# Changing a nanobody's interface with adenylate kinase-like kinase

The target is adenylate kinase-like kinase.

Target sequence: MPAYIDDMRKALGLLRQSERIMVIGCSGGGKSTLSRKLSGRLDLPYFSMDREFFWLPGWVKRSKDEERRLITNVVGSERWLMDGTGPSTFDIRVPRTQLVIWVRMPCWLCLWGICKRAFFHFGRTRPDMAPGCLERVPDREFLTYIWTFEKRFTPLVIAALDKHGPNVPVFQLKSRREVNHLLDLLGAPS

Starting nanobody, numbered sequentially rather than by an antibody scheme: EVQLVESGGGVVQPGGSLRLSCAASGFTDNKDNMYWYRQAAGIERELIASITGGGRASYVDSVKGRFTISRDNSENTMYLQMNSLRAEDTGLYYCAKNEYIPLFGNDDYFEYITVWGQGTLVTVSS

Here is the predicted structure of the unmutated complex.
Amino acid sequence: MPAYIDDMRKALGLLRQSERIMVIGCSGGGKSTLSRKLSGRLDLPYFSMDREFFWLPGWVKRSKDEERRLITNVVGSERWLMDGTGPSTFDIRVPRTQLVIWVRMPCWLCLWGICKRAFFHFGRTRPDMAPGCLERVPDREFLTYIWTFEKRFTPLVIAALDKHGPNVPVFQLKSRREVNHLLDLLGAPS
Amino acid sequence: EVQLVESGGGVVQPGGSLRLSCAASGFTDNKDNMYWYRQAAGIERELIASITGGGRASYVDSVKGRFTISRDNSENTMYLQMNSLRAEDTGLYYCAKNEYIPLFGNDDYFEYITVWGQGTLVTVSS
């Protein structure tokens, strides 16, 4: 079982002490926006898995060997806030992680987020995506992926957290209210 | 638009030192994180050091204790002091900076770009 924490005050203490933080969650749930704000408020360098490791320009998937080499290099550094799920990479990420923030929104919120993202970013590259990966209308397969995320992929995430970091604290954020509350308690960016 | 220009590269013997500079021009936010990357022949460039807007430095293991990153926000310049250079430090050194552009006046929707310099070559050979 992952080392869940349910106390926001404890999560705040860990956030202020931690130098290596993972932010995970389903697409459309707001993890990249939260990560940008946390990076500023905690004074930590920001890395997006999709922007830095998973993709090359034009939605070309980076080779697995090169992906893992680049990830290993970054997680070996002293300080980082890393935005992205990808449980197949937890074996190299989680042992270096001091705190996991899990943006675990209901699937309808994630789908709404995808729709808003498509509207605001159409023809542009999202902030958490590699250059040249232009935002386009989500296809049926992607929407099905979002809808089924809790059933199909969340068990893989839980298993990977338990396997690779059973003692790494995991704080779940399950609503926009909780996200906003956390950010308010952290204060303005430094 | 933000532009980054690296300087200070050259040829040095093992054990030597070099100081790289990265000057930022254009409109820039002093709170943005800045990075040094290195590209050895035949591989993708990789992170070696970062510095936050607040001045917190971070290093990968291969350079920790030998390299020092710093920034001068009044001059919009980042530095990399490289000491005890080794042959494996040979490569093209890039500075990088993240830029966030809010869309439609909304802090929740933004365009994110990484600005790269042209690179400066460091060669460590005897």

Every structure and every shift in binding described here is a prediction, not a measurement.

## Across the three CDR loops

Assuming the A57D mutant were built, would it beat the starting design at binding the target?

Probably not; the two are predicted to be even. Ala57, in the binder's CDR2, hydrogen-bonds to target Arg79 through its backbone, and aspartate keeps that bond. A negative charge near an arginine might seem useful, but no salt bridge appears. Elsewhere, binder Leu103 loses contact with target Arg124. The backbone seems to do the work at position 57, and the starting design remains the running best.

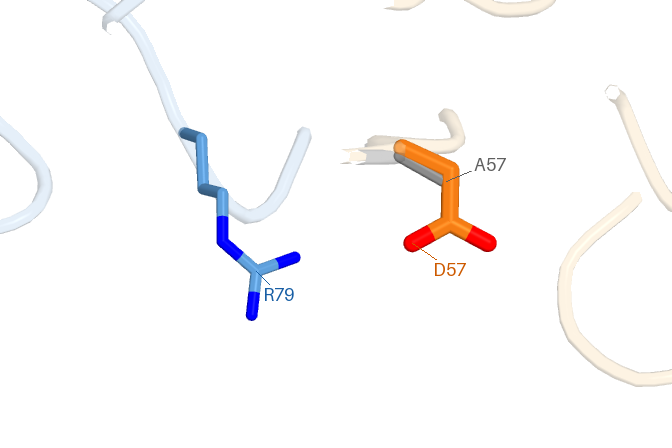
A57D is shown beside target Arg79, with the old side chain in gray, the new one in orange and the target residue in blue. In every panel, a dashed line is a polar contact in that particular model; a bond that most other predictions lack is treated as absent in the text.

What is the verdict on L103D: tighter, looser or the same binding?

Looser, by prediction. Leu103, in the binder's CDR3, rests against target His121 and Arg124, whereas aspartate finds no lasting partner. Other parts of the loop let go too: binder Asp108 loses its salt bridge to target Lys37, and binder Tyr109 loses its hydrogen bond to target Lys116 and its contact with target Phe120. This patch probably suits a nonpolar side chain better than a short, charged one that is costly to pull out of water. Leucine stays.

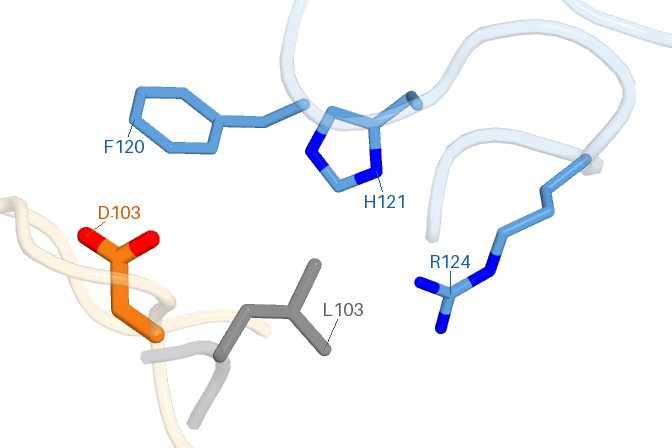
L103D is shown with target Phe120, His121 and Arg124.

Does Y35S hurt the nanobody's binding?

Yes, it is predicted to hurt badly. Tyr35, in the binder's CDR1, hydrogen-bonds to the backbone of target Tyr46 and lies against target Phe47. With serine there, the complex cannot be modelled with confidence, so the new contacts are unknown. A reasonable inference is that serine, though it keeps a hydroxyl, lacks both the reach for that bond and the ring for that packing. The change is dropped.

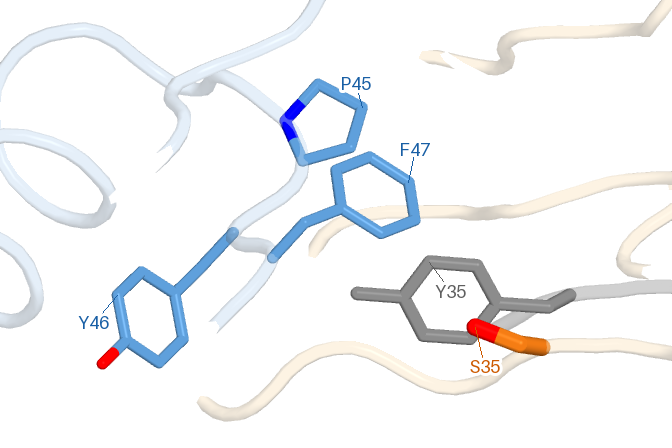
Y35S is shown with target Pro45, Tyr46 and Phe47.

If the S58N mutant were made, would it bind better than the running best?

Probably not; it is expected to fall short. Ser58, in the binder's CDR2, hydrogen-bonds to the backbones of target Glu78 and Arg79 and sits against Arg79. Asparagine keeps all of this, adding a hydrogen bond to target Ser77 and contact with target Pro45. However, binder Ser50 loses its own contact with Pro45, and binder Tyr59 loses its backbone hydrogen bond to target Glu78. The larger side chain may win its contacts by displacing its neighbours, and serine is kept.

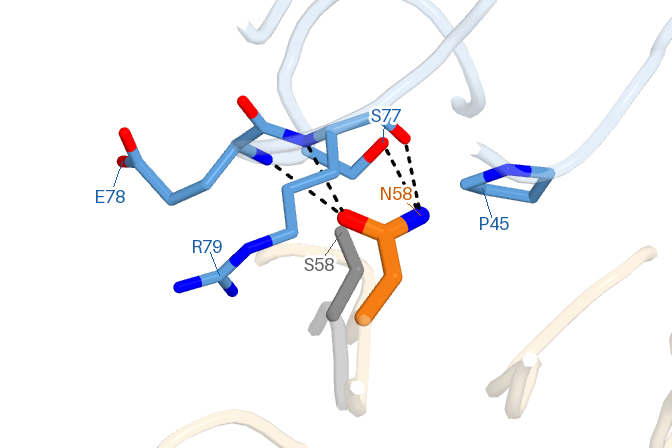
S58N is shown with target Pro45, Ser77, Glu78 and Arg79.

Does N98V make binding tighter or looser, or leave it the same?

The prediction is looser. Asn98, in the binder's CDR3, only grazes target Tyr46, and valine makes no consistent contact with the target. So small a difference does not explain the result. Asparagine may help shape the loop, but that is conjecture. The starting design is still the running best.

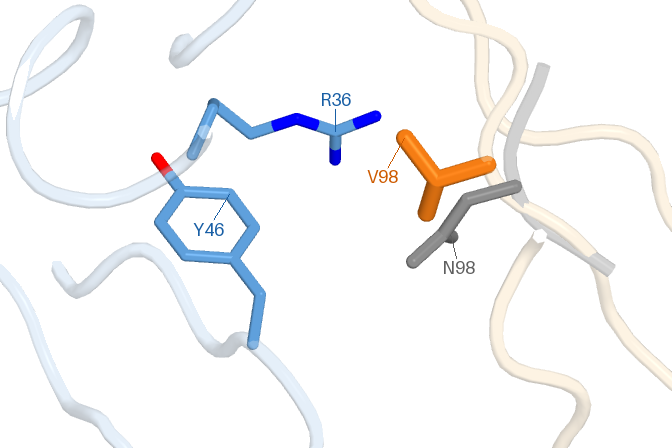
N98V is shown with target Arg36 and Tyr46.

Is R56V harmful to binding?

Yes, it weakens predicted binding. Arg56, in the binder's CDR2, forms a salt bridge with target Glu19, hydrogen-bonds to the backbones of target Leu42 and Asp43, and leans on Asp43. It also lies near the like charge of target Arg79. Valine removes that repulsion and touches target Asp43 and Arg79, but it gives up all the polar bonds. Binder Ala57, Val60 and Leu103 also lose their links to target Arg79, Asn73 and Arg124, respectively. Arginine's network appears to outweigh its awkward neighbour, and it stays.

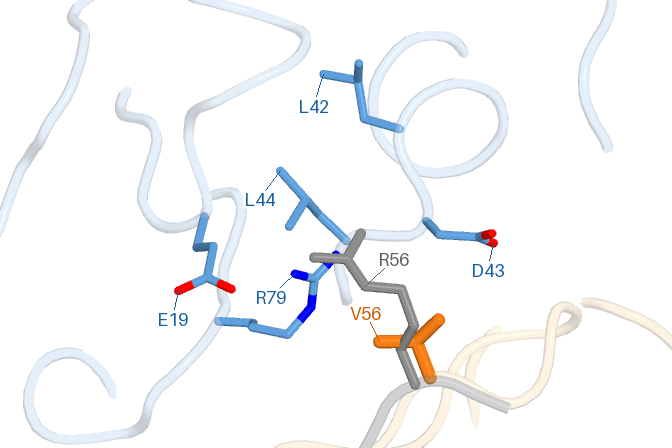
R56V is shown with target Glu19, Leu42, Asp43, Leu44 and Arg79.

## CDR3 and CDR1 around target Tyr46 and Arg51

Assuming the T114I mutant were built, would it outdo the running best at binding?

Most likely, yes; it is predicted to bind more tightly. Thr114, near the end of the binder's CDR3, hydrogen-bonds to target Arg51. Isoleucine cannot make that bond and instead nestles against target Arg51 and Glu52. Binder Tyr100 also gains contact with target Tyr46, while binder Asp108 loses its salt bridge to target Lys37. Charged residues have nonpolar stems, and covering them may be worth more than a hydrogen bond for which water competes. T114I is carried forward as the running best.

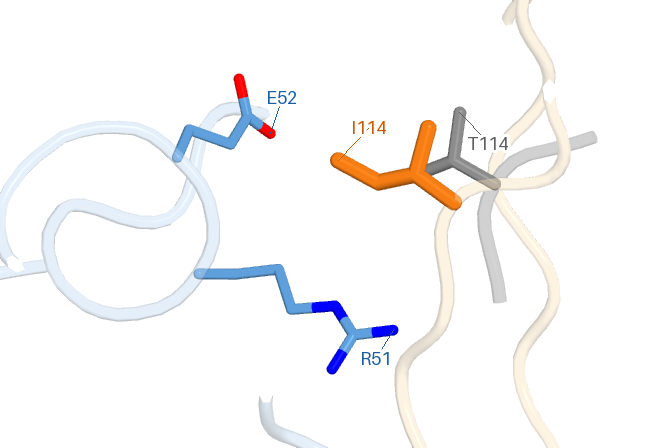
T114I is shown with target Arg51 and Glu52.

What is the call on Y35W: tighter, looser or the same?

Much looser, according to the prediction. Tryptophan at this CDR1 position still lies against target Phe47, but the hydrogen bond to the backbone of target Tyr46 is gone. Binder Tyr100 and Tyr112 lose their packing with target Tyr46 and Arg51, respectively, and binder Glu44 loses a backbone hydrogen bond to target Arg69. Gains elsewhere, including hydrogen bonds from binder Ser58 to target Glu78 and from binder Asn98 to target Arg51, do not compensate. An aromatic ring alone seems insufficient here, and Tyr35 is retained.

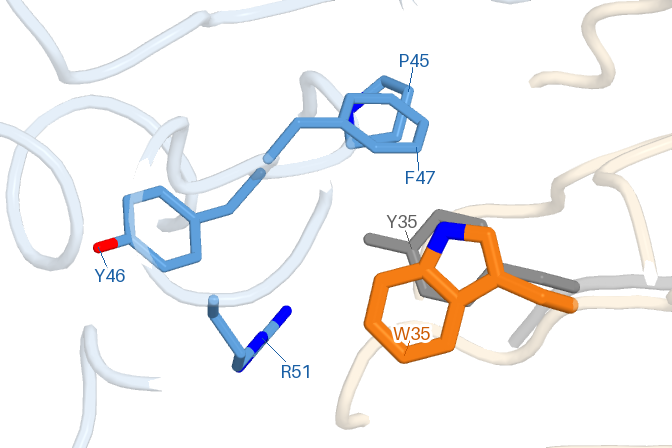
Y35W is shown with target Pro45, Tyr46, Phe47 and Arg51.

Does I113Y hurt binding?

No, predicted binding is essentially unchanged. Ile113, in the binder's CDR3, merely brushes target Arg51, and tyrosine settles on no target residue. The salt bridge between binder Asp108 and target Lys37 returns without evident benefit. This side chain probably contributes little to the interface, and the T114I design remains the running best.

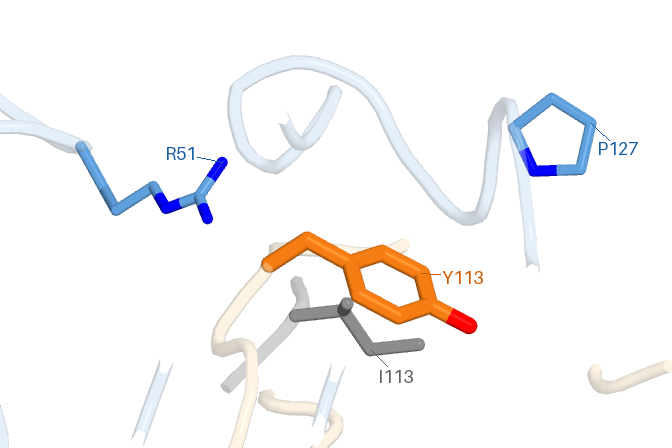
I113Y is shown with target Arg51 and Pro127.

Would an I113W mutant, once built, bind better than the running best?

Probably not; they come out level in the prediction. Despite its size, tryptophan only skims target Arg51, as isoleucine does, and binder Asp108 again regains its salt bridge to target Lys37. With isoleucine, tyrosine and tryptophan all faring alike, extra bulk seems to find nothing useful to cover from this position. Ile113 stays in the binder.

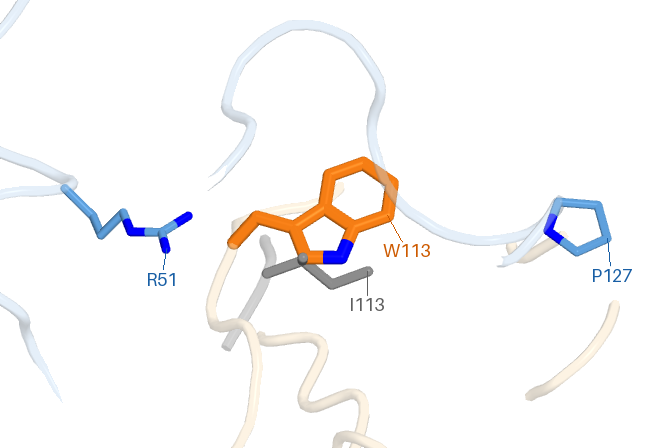
I113W is shown with target Arg51 and Pro127.

Where does Y112M leave binding: tighter, looser or the same?

Tighter, as modelled. In the running best, Tyr112 of CDR3 touches target Tyr46, Ser48 and Arg51, hydrogen-bonds to target Glu52, and makes a backbone hydrogen bond to Arg51. Methionine keeps only the backbone bond and the packing with Arg51. The gains lie elsewhere: binder Asn33 hydrogen-bonds to the backbone of target Leu44, binder Leu103 meets target Phe120, and binder Asp108 recovers its salt bridge to target Lys37. A slimmer, more flexible side chain may let the surrounding loops seat better. The running best now carries both T114I and Y112M.

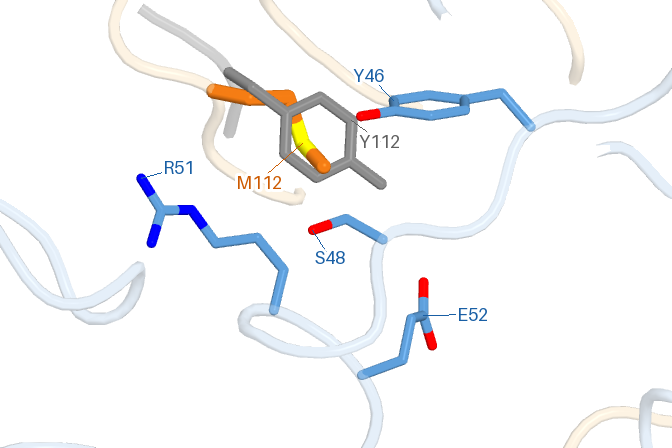
Y112M is shown with target Tyr46, Ser48, Arg51 and Glu52.

With Met112 now in the binder, does Y35W hurt binding?

Yes, and the predicted loss is large. Tryptophan once more keeps contact with target Phe47 but loses the hydrogen bond to the backbone of target Tyr46. Binder Tyr100 again parts from target Tyr46, and binder Glu111 loses a salt bridge with target Arg51. The same outcome in two backgrounds suggests that the site needs tyrosine's particular shape and hydroxyl. The running best stands.

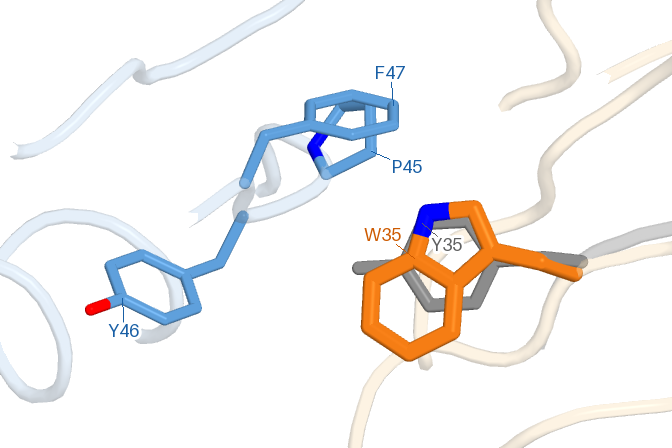
Y35W is shown with target Pro45, Tyr46 and Phe47.

If the M112P mutant were built, would it beat the running best?

Probably not; its computed binding falls far short. Proline keeps the backbone hydrogen bond to target Arg51, but packs against target Tyr46 in place of Arg51. Two contacts that arrived with methionine disappear: binder Asn33 with the backbone of target Leu44, and binder Leu103 with target Phe120. Proline's ring restricts the backbone and may keep CDR3 from settling, so being smaller than tyrosine is evidently not enough. Methionine is kept.

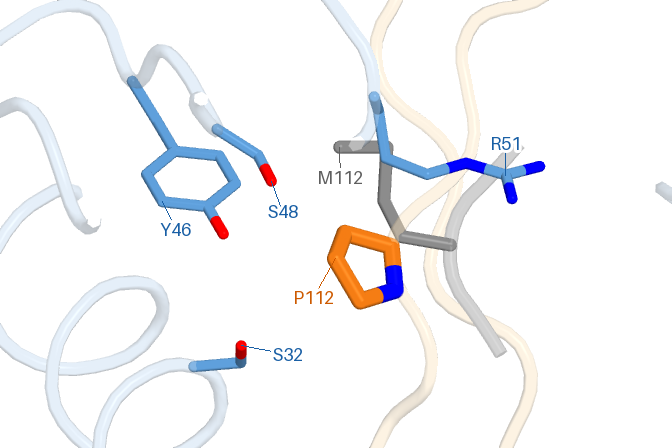
M112P is shown with target Ser32, Tyr46, Ser48 and Arg51.

## The middle of CDR3

What is the verdict on Y109L: tighter, looser or the same binding?

About the same, by prediction. In the running best, binder Tyr109 hydrogen-bonds to the backbone of target Gly113 and lies along target Lys116 and Arg117, all in a helix. Leucine retains only the contact with Lys116. The lost interactions apparently add little, in contrast to those of the tyrosine at binder position 35. The change is not adopted.

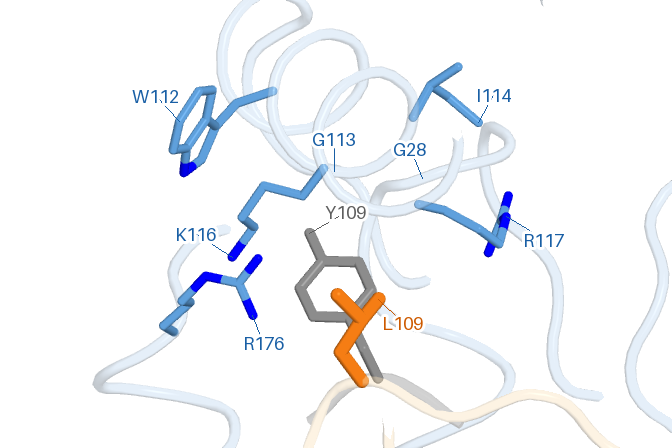
Y109L is shown with nearby target residues including Gly113, Lys116 and Arg117.

Does D107Q weaken the nanobody's binding?

No, modelled binding hardly moves. Binder Asp107 forms salt bridges with target Arg36 and Lys37 in the starting design, but it has no stable target partner in the running best. Glutamine only just reaches Arg36, and binder Asn33 loses its hydrogen bond to the backbone of target Leu44. Removing a charge that is already unpaired plausibly costs little. The running best is unchanged.

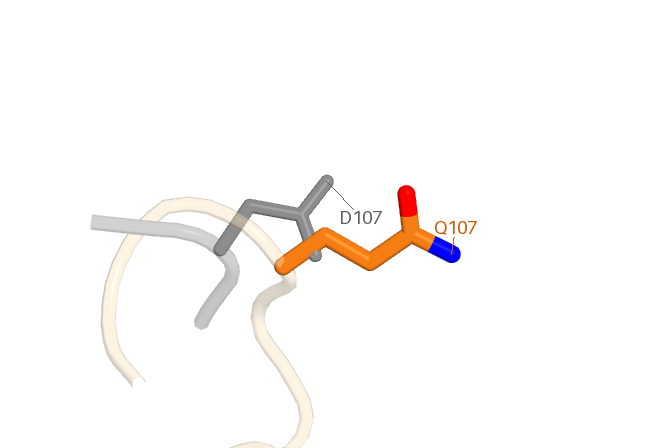
D107Q is shown with no target residue close enough to be drawn.

## The interface as a whole

Which design comes out best?

It is the nanobody carrying T114I and Y112M, which is predicted to bind far better than the starting design and has a confidently modelled interface.

Its sequence is: EVQLVESGGGVVQPGGSLRLSCAASGFTDNKDNMYWYRQAAGIERELIASITGGGRASYVDSVKGRFTISRDNSENTMYLQMNSLRAEDTGLYYCAKNEYIPLFGNDDYFEMIIVWGQGTLVTVSS

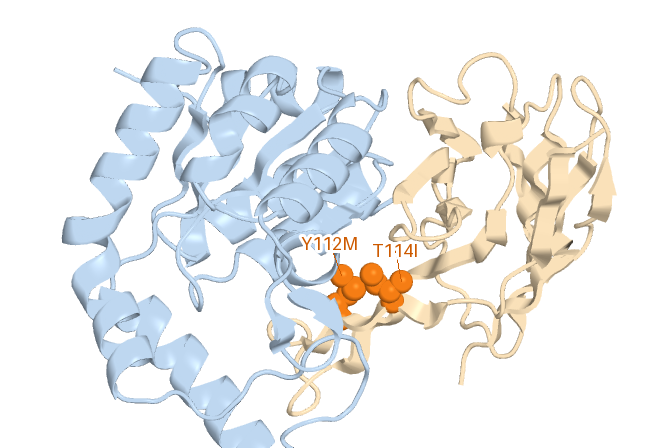
The whole final complex is shown with the target in pale blue, the binder in pale orange, and the side chains changed by T114I and Y112M as orange spheres.

What does this target want from a binder?

In CDR1, the predictions strongly favor tyrosine at position 35, where it both bonds to the backbone of target Tyr46 and packs against target Phe47. In CDR2, they favor arginine at 56, reaching target Glu19 and the backbone of Leu42 and Asp43, and a small serine at 58 beside target Glu78 and Arg79.

In CDR3, they favor nonpolar side chains at three places: flexible methionine at 112 and isoleucine at 114, both against target Arg51, and leucine at 103, against target Phe120. Asparagine is preferred to valine at 98, for reasons the contacts do not reveal. Binder positions 57, 107, 109 and 113 tolerate the changes tried but gain nothing from them.

The predictions argue most strongly against serine or tryptophan at binder position 35 and proline at 112, and also against aspartate at 103, valine at 56 and asparagine at 58. Overall, they favor side chains that suit the whole interface, even when another choice makes more contacts of its own.